User: The target is a bacterial chemoreceptor zinc-binding domain-containing protein.

Target sequence: MWGSAMTLDFALARSKHLDWKRNLRYFLEGRLTLTEAQAISHKDCELGKWLYAEGLKKYRHLSNMSELEQTHVELHAIVRRVMQMKHAGDETGAKQEFSKLGPVSDRIIQLLKDVEQSYEQSRSPQ

Starting nanobody, numbered sequentially: QVQLQESGGGLVQPGGSLRLSCAASGRTSGIIVMSWFRQAPGKEREFVATALVFTGLKFYADSVQGRFTVSRDNAKNTVYLQMNSLKPEDTAVYYCAIDSLDEYDRLVTYWGQGTQVTVSS

Predicted starting complex, target first:
């Protein structure tokens, strides 16, 4: 049960991020899937809420957690730029900025996997 | 609270090279993203290149991929744009842009005044 709960933490964090990413695409198309704060603020999206309420407190000792936090801030900086361009009517610029989200999101998913692996390795008999 | 100063623009022949610099000063501790944009007369401002501060990821517009390189000097809070194999279509005013966290953890965008790049025979 204990090991399952820790594995579930990282799986849930990945799921929150992927749900947010899907909802962001719909939000940028004009749907009410997120508030503006949930889109722009690294503290108000579901992954951010988990990071600052629990993840960093539980797992700060794992080296990848600092990089995860920093990469997540970078992701939301890109989203903010997308929204600024859309608000200014610059759809071409907004599309160009939006294309940067995929690689950064992939990095976040990989970091969540790396943190999980580091946790499992620190607990491995050897 | 962040000031940006671009430099390095000028006149160059097709096929030539230029290196642009953008020095950030003021409250620079919150800098997250450093970018280059350009605007030709009568056109909309367009993206050129971006460097992410923490991950080090770099992004380029398709029109400059393979010819332009963005880089950073963290100690000087400076971003560079190395422009090789320049074409007349690269003629524009080049702007530096920075996304930064302010003291309230809000993202703010700062823009430089621009530097002219002219590519002509």
């Amino acid at each position: 049960m204990w090991g399952s709960a820790m594995t579930l933490d990282f799986a849930l964090a990945r799921s929150k991020h992927l749900d947010w990413k899907r909802n962001l695409r719909y939000f940028l198309e004009g749907r009410l899937t997120l508030t503006e704060a949930q889109a722009i603020s690294h503290k108000d999206c579901e992954l951010g809420k988990w990071l600052y309420a629990e993840g960093l407190k539980k797992y700060r000792h794992l080296s990848n957690m600092s990089e995860l936090e920093q990469t997540h801030v970078e992701l939301h900086a890109i989203v903010r730029r997308v929204m600024q361009m859309k608000h200014a009517g610059d759809e071409t610029g907004a599309k160009q900025e939006f294309s940067k989200l995929g690689p950064v999101s992939d990095r976040i998913i990989q970091l969540l996997k790396d943190v999980e692996q580091s946790y499992e390795q620190s607990r491995s008999p050897q | 609270q962040v000031q940006l100063q671009e430099s390095g623009g000028g006149l160059v022949q097709p096929g030539g090279s230029l290196r642009l610099s953008c020095a950030a000063s003021g409250r620079t501790s919150g800098i997250i993203v450093m970018s280059w944009f350009r605007q030709a007369p009568g056109k909309e401002r367009e993206f050129v290149a971006t460097a992410l501060v923490f991950t080090g990821l770099k992004f380029y517009a398709d029109s400059v991929q393979g010819r332009f390189t963005v880089s950073r000097d963290n100690a000087k809070n400076t971003v560079y744009l190395q422009m090789n194999s320049l074409k007349p279509e690269d003629t524009a005013v080049y702007y530096c842009a920075i996304d930064s966290l302010d003291e309230y953890d809000r993202l703010v965008t700062y823009w430089g005044q621009g530097t002219q790049v002219t590519v002509s025979s």

Reply: Every structure here, and every gain, loss or tie in binding, is computed rather than measured.

User: I'm worried Leu52Phe in the nanobody's CDR2 might wreck binding. Should I be?

Reply: Yes, binding is predicted to worsen. Leucine rests against the target's Glu74. Phenylalanine keeps that contact and reaches Ile78, while binder Asp105 meets target His42. These added contacts don't explain the decline.

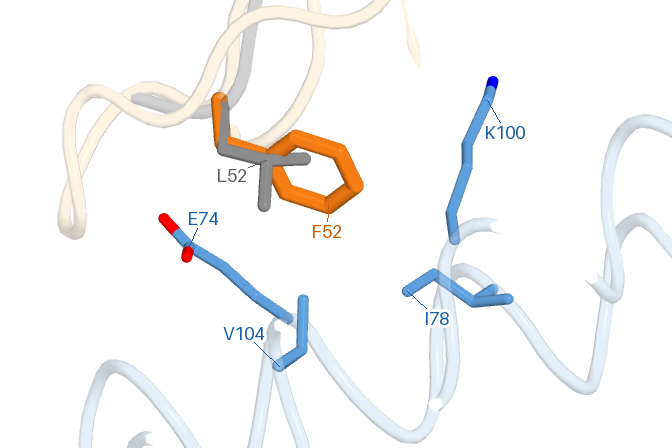
Leu52Phe near target Glu74, Ile78, Lys100 and Val104, with the old side chain gray, the new one orange and target residues blue. Only one of the repeated predictions is pictured each time, with dashes for its possible hydrogen bonds; the description keeps to bonds found in a majority of the models.

User: Characterise the binding outcome of Ile98Tyr in CDR3.

Reply: Impaired binding, as modelled. Neither side chain makes lasting contact with the target, so any cost may lie in how the nanobody accommodates the larger ring.

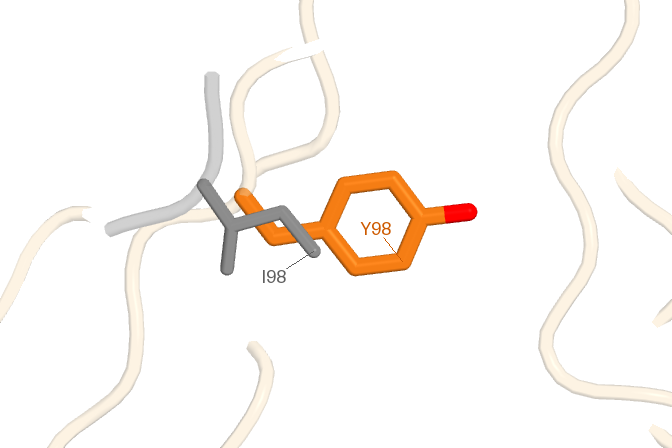
Ile98Tyr, with no target residue close enough to draw.

User: What's your best estimate for Phe54Arg in CDR2: does it strengthen, weaken or preserve binding?

Reply: Weakens it greatly, by this estimate. Phenylalanine lies against target Gln70 and Glu74. Arginine retains the Gln70 contact and the backbone hydrogen bond to Glu74, but stops packing against that glutamate and forms no salt bridge. A long, flexible side chain seems a poor fit.

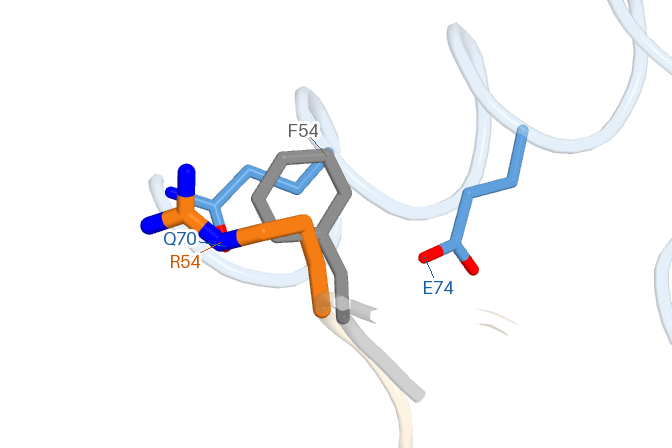
Phe54Arg beside target Gln70 and Glu74.

User: Should I worry about Phe54Tyr with Phe59Val, both in CDR2?

Reply: Yes, predicted binding is far worse. The original rings touch target Gln70 and Glu74 from position 54, and Lys100 and Pro103 from 59. The variant can't be placed reliably, and either mutation could be responsible.

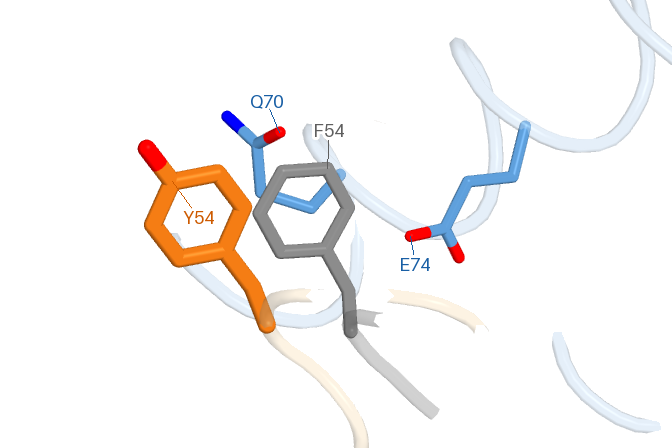
Phe54Tyr beside target Gln70 and Glu74.

User: Characterise the effect of Thr55Asn in CDR2 with Thr109Gln in CDR3.

Reply: Predicted binding is impaired. Asn55 still touches target Thr71 and hydrogen-bonds to Glu74, but loses threonine's packing and backbone bond with Glu74. Gln109 turns glancing contacts into packing against target Arg81 and a hydrogen bond to Gln84. The losses may outweigh the gains, though neither mutation is isolated.

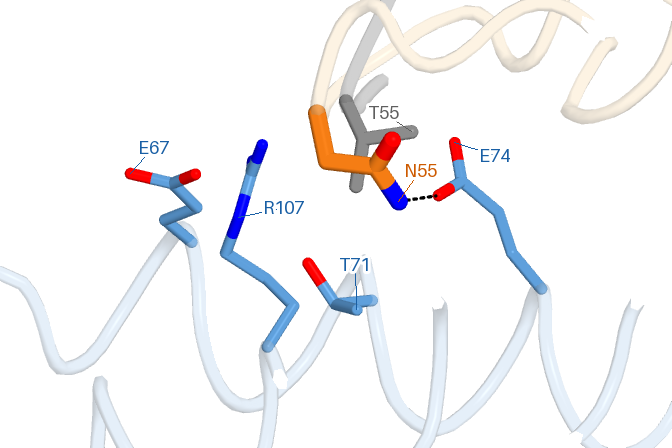
Thr55Asn with target Glu67, Thr71, Glu74 and Arg107.

User: Would you estimate that Phe54Thr strengthens, weakens or preserves binding?

Reply: Strengthens, by this estimate, so it joins the best design so far. Threonine keeps the backbone bond to target Glu74, sits against Glu67 and Gln70, and adds hydrogen bonds to Gln70 and Glu74. Its hydroxyl plausibly suits this polar stretch of helix better than a ring.

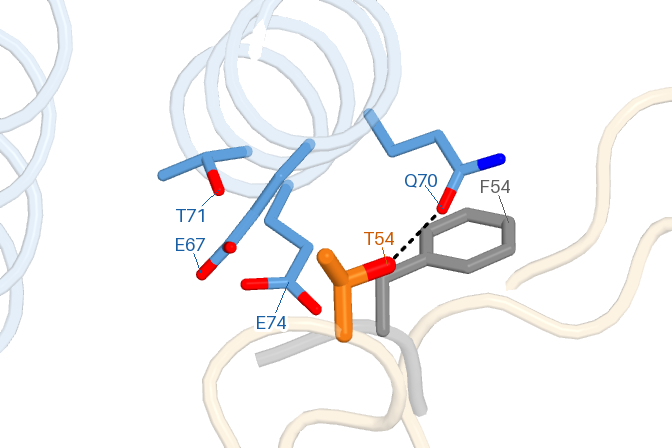
Phe54Thr with target Glu67, Gln70, Thr71 and Glu74.

User: Could Ser35Gln in CDR1 plus Asp99Asn in CDR3 wreck binding?

Reply: Yes, a large drop is predicted. Ser35 only grazes target Arg81, while Asp99 forms salt bridges with Arg80 and Arg81. The variant has no dependable placement. Losing the charge is a plausible cause, but so is crowding by glutamine.

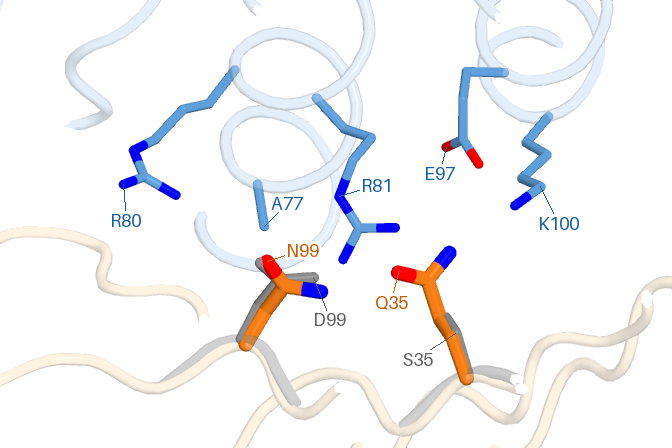
Asp99Asn and Ser35Gln overlaid on the earlier pose, near target Ala77, Arg80 and Arg81.

User: How would you characterise Leu52Phe together with Thr54Ile?

Reply: Essentially unchanged binding is predicted, and neither is kept. Phe52 extends from target Glu74 to Ile78 and Lys100. Ile54 gives up threonine's side-chain hydrogen bonds but nestles against Gln70 and Glu74, keeping the backbone bond. Binder Glu44 also leaves the like-charged target Asp90. Isoleucine shares threonine's branched shape, which may matter, though the pairing obscures its effect.

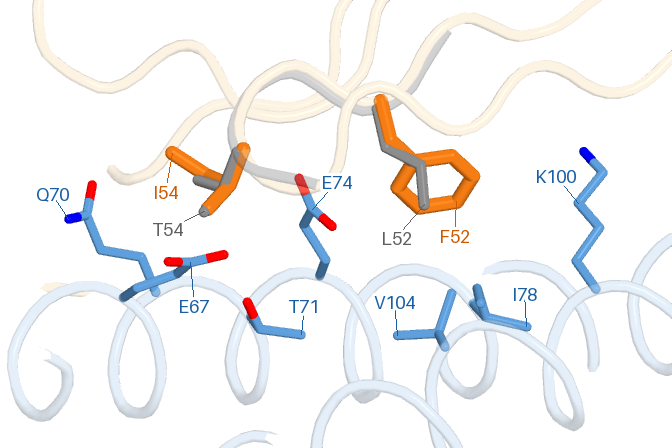
Thr54Ile and Leu52Phe near target Gln70, Glu74, Ile78 and Lys100.

User: What's your estimate for Phe59Asp: stronger, weaker or the same?

Reply: Much weaker, by this estimate, with no trustworthy bound arrangement. Phenylalanine lies against target Lys100 and Pro103. Aspartate could in principle pair with the lysine, but this position probably needs nonpolar surface.

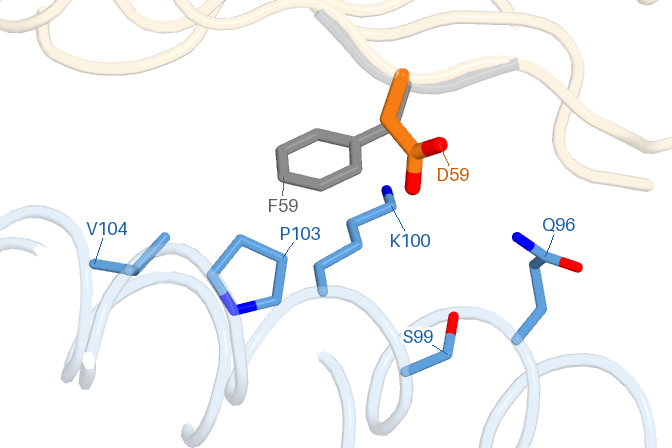
Phe59Asp overlaid on the earlier pose, near target Lys100, Pro103 and Val104.

User: I'm uneasy about Ser35Gly with Phe59Trp. Should I be?

Reply: Yes, binding is expected to suffer badly. Glycine removes a side chain that skims target Arg81, and tryptophan enlarges the ring beside Lys100 and Pro103. The resulting pose is too uncertain to read, and the blame can't be divided.

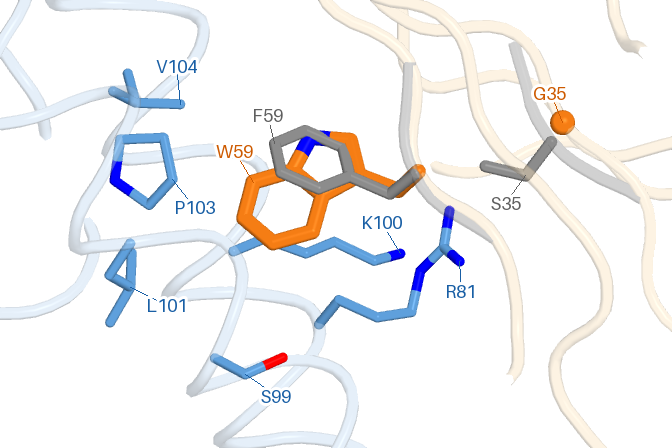
Phe59Trp and Ser35Gly overlaid on the earlier pose, near target Arg81, Lys100 and Pro103.

User: Characterise the outcome of Asp105Gly in CDR3.

Reply: Binding is about unchanged in the prediction, so aspartate stays. It hydrogen-bonds to target His42 and forms a salt bridge with Lys43, whereas glycine hardly reaches either. These contacts with a target loop apparently contribute little overall.

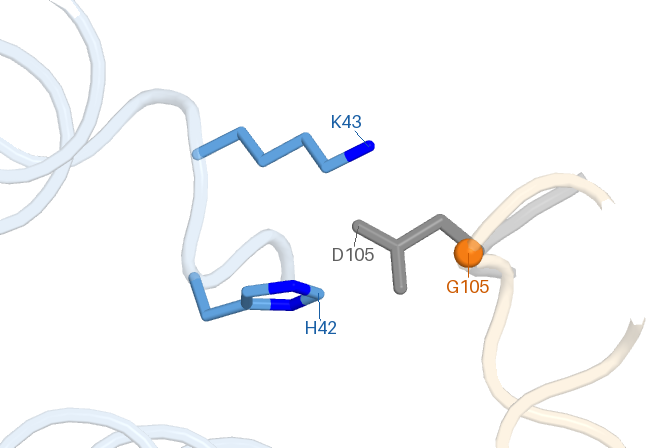
Asp105Gly beside target His42 and Lys43.

User: Does Arg106Asn with Thr109Asp, both in CDR3, strengthen, weaken or preserve binding?

Reply: Strengthens, by this estimate, and both carry forward. Arg106 has no stable target contact, while asparagine hydrogen-bonds to Lys43. Asp109 replaces threonine's hydrogen bond to target Arg80 with a salt bridge and also bonds to Gln84. Binder Asp105 trades its Lys43 salt bridge for a backbone bond. Less positive charge probably suits these basic partners, though the credit can't be split.

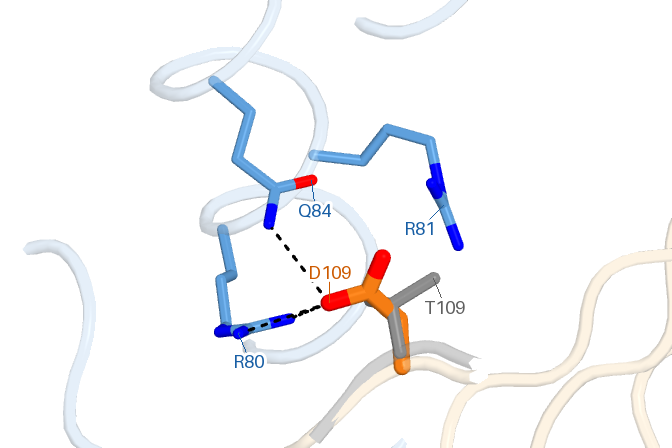
Thr109Asp with target Arg80, Arg81 and Gln84.

User: Might Thr54Ser wreck binding?

Reply: Yes, it's predicted to be far worse. Serine still touches target Gln70 and Glu74 and keeps the backbone bond, but loses threonine's side-chain hydrogen bonds. Isoleucine lacks those too, yet holds level alongside Phe52, so branching may be what helps position this loop.

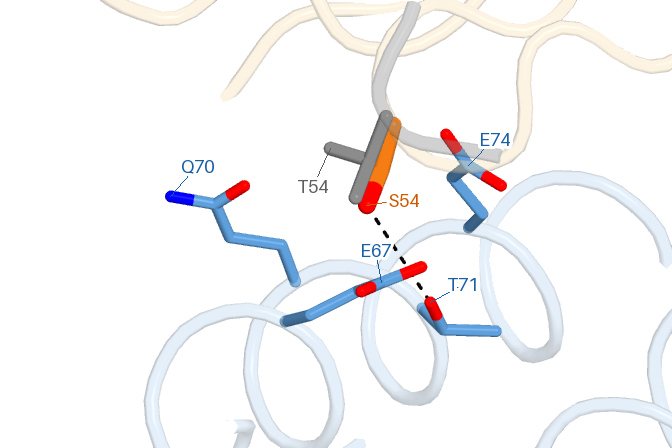
Thr54Ser with target Glu67, Gln70, Thr71 and Glu74.

User: Characterise binding with Leu107Arg in CDR3.

Reply: Severely impaired, as computed. Leucine tucks against target His76, Ala77 and Arg80, with a backbone bond to Arg80. The arginine variant finds no convincing placement, perhaps because it puts positive charge beside Arg80 where a nonpolar side chain fits.

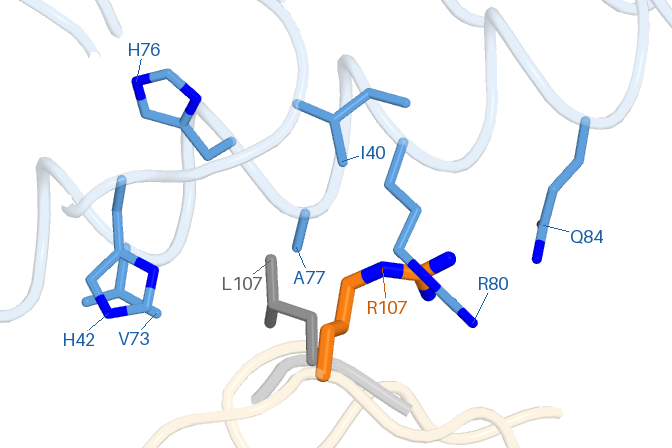
Leu107Arg overlaid on the earlier pose, near target His76, Ala77 and Arg80.

User: What's your best estimate for Phe59Leu with Asp99Glu?

Reply: Binding strengthens, by this estimate, and both are kept. The pose shifts: position 59 leaves target Lys100 and Pro103 for Ile78, Arg81 and Glu97. Glu99 forms salt bridges with Arg80 and Arg81, where Asp99 in the preceding design reaches only Arg81. Binder Ser35 gains a hydrogen bond to Arg81, while Thr50 loses its bond to Lys100. Retaining nonpolar character at 59 and lengthening the acid may allow this reseating, but neither mutation is tested alone.

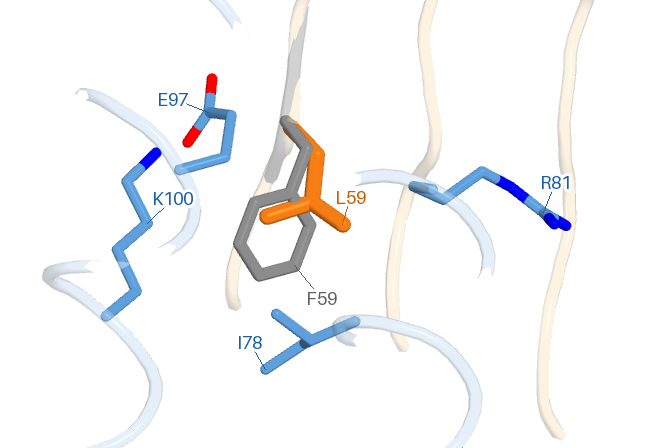
Phe59Leu with the old binder overlaid on the new pose, near target Ile78, Arg81, Glu97 and Lys100.

User: Which design is best overall?

Reply: The one carrying Phe54Thr, Phe59Leu, Asp99Glu, Arg106Asn and Thr109Asp. Its interface is confidently modelled, and its predicted binding far exceeds the starting design's.

Final sequence: QVQLQESGGGLVQPGGSLRLSCAASGRTSGIIVMSWFRQAPGKEREFVATALVTTGLKLYADSVQGRFTVSRDNAKNTVYLQMNSLKPEDTAVYYCAIESLDEYDNLVDYWGQGTQVTVSS

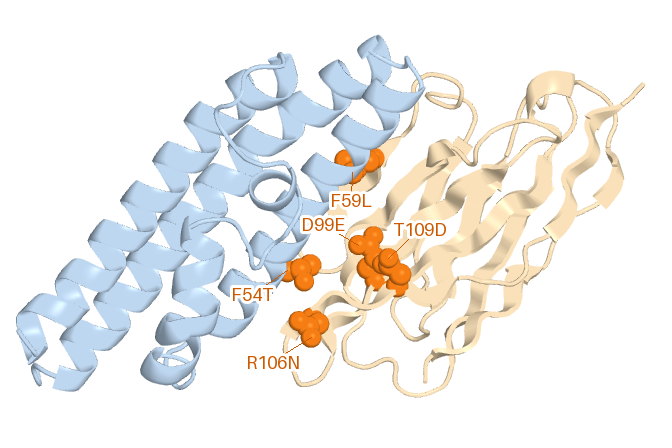
The final complex, with the target pale blue, the binder pale orange and side chains that differ from the start as orange spheres.

User: What does this target want from a binder?

Reply: The predictions favor covering its helical face from Gln70 to Arg81. Target Glu74 takes hydrogen bonds from binder positions 53 to 55, with threonine preferred at 54 and 55. Target Arg80 and Arg81 favor an acid at 99, and Ser35 and Thr50 also bond to Arg81. Leucines at binder 52 and 59 cover target Ile78, and those at 101 and 107 cover Val73. Asn106 offers target Lys43 a neutral polar partner. Asp109 arrives with it, but keeps no steady contact in the final pose.

The predictions argue against arginine or serine at binder 54, aspartate at 59, arginine at 107, and aromatic swaps alone at 52 or 98. Changes at 35 fare poorly too, though only ever in pairs.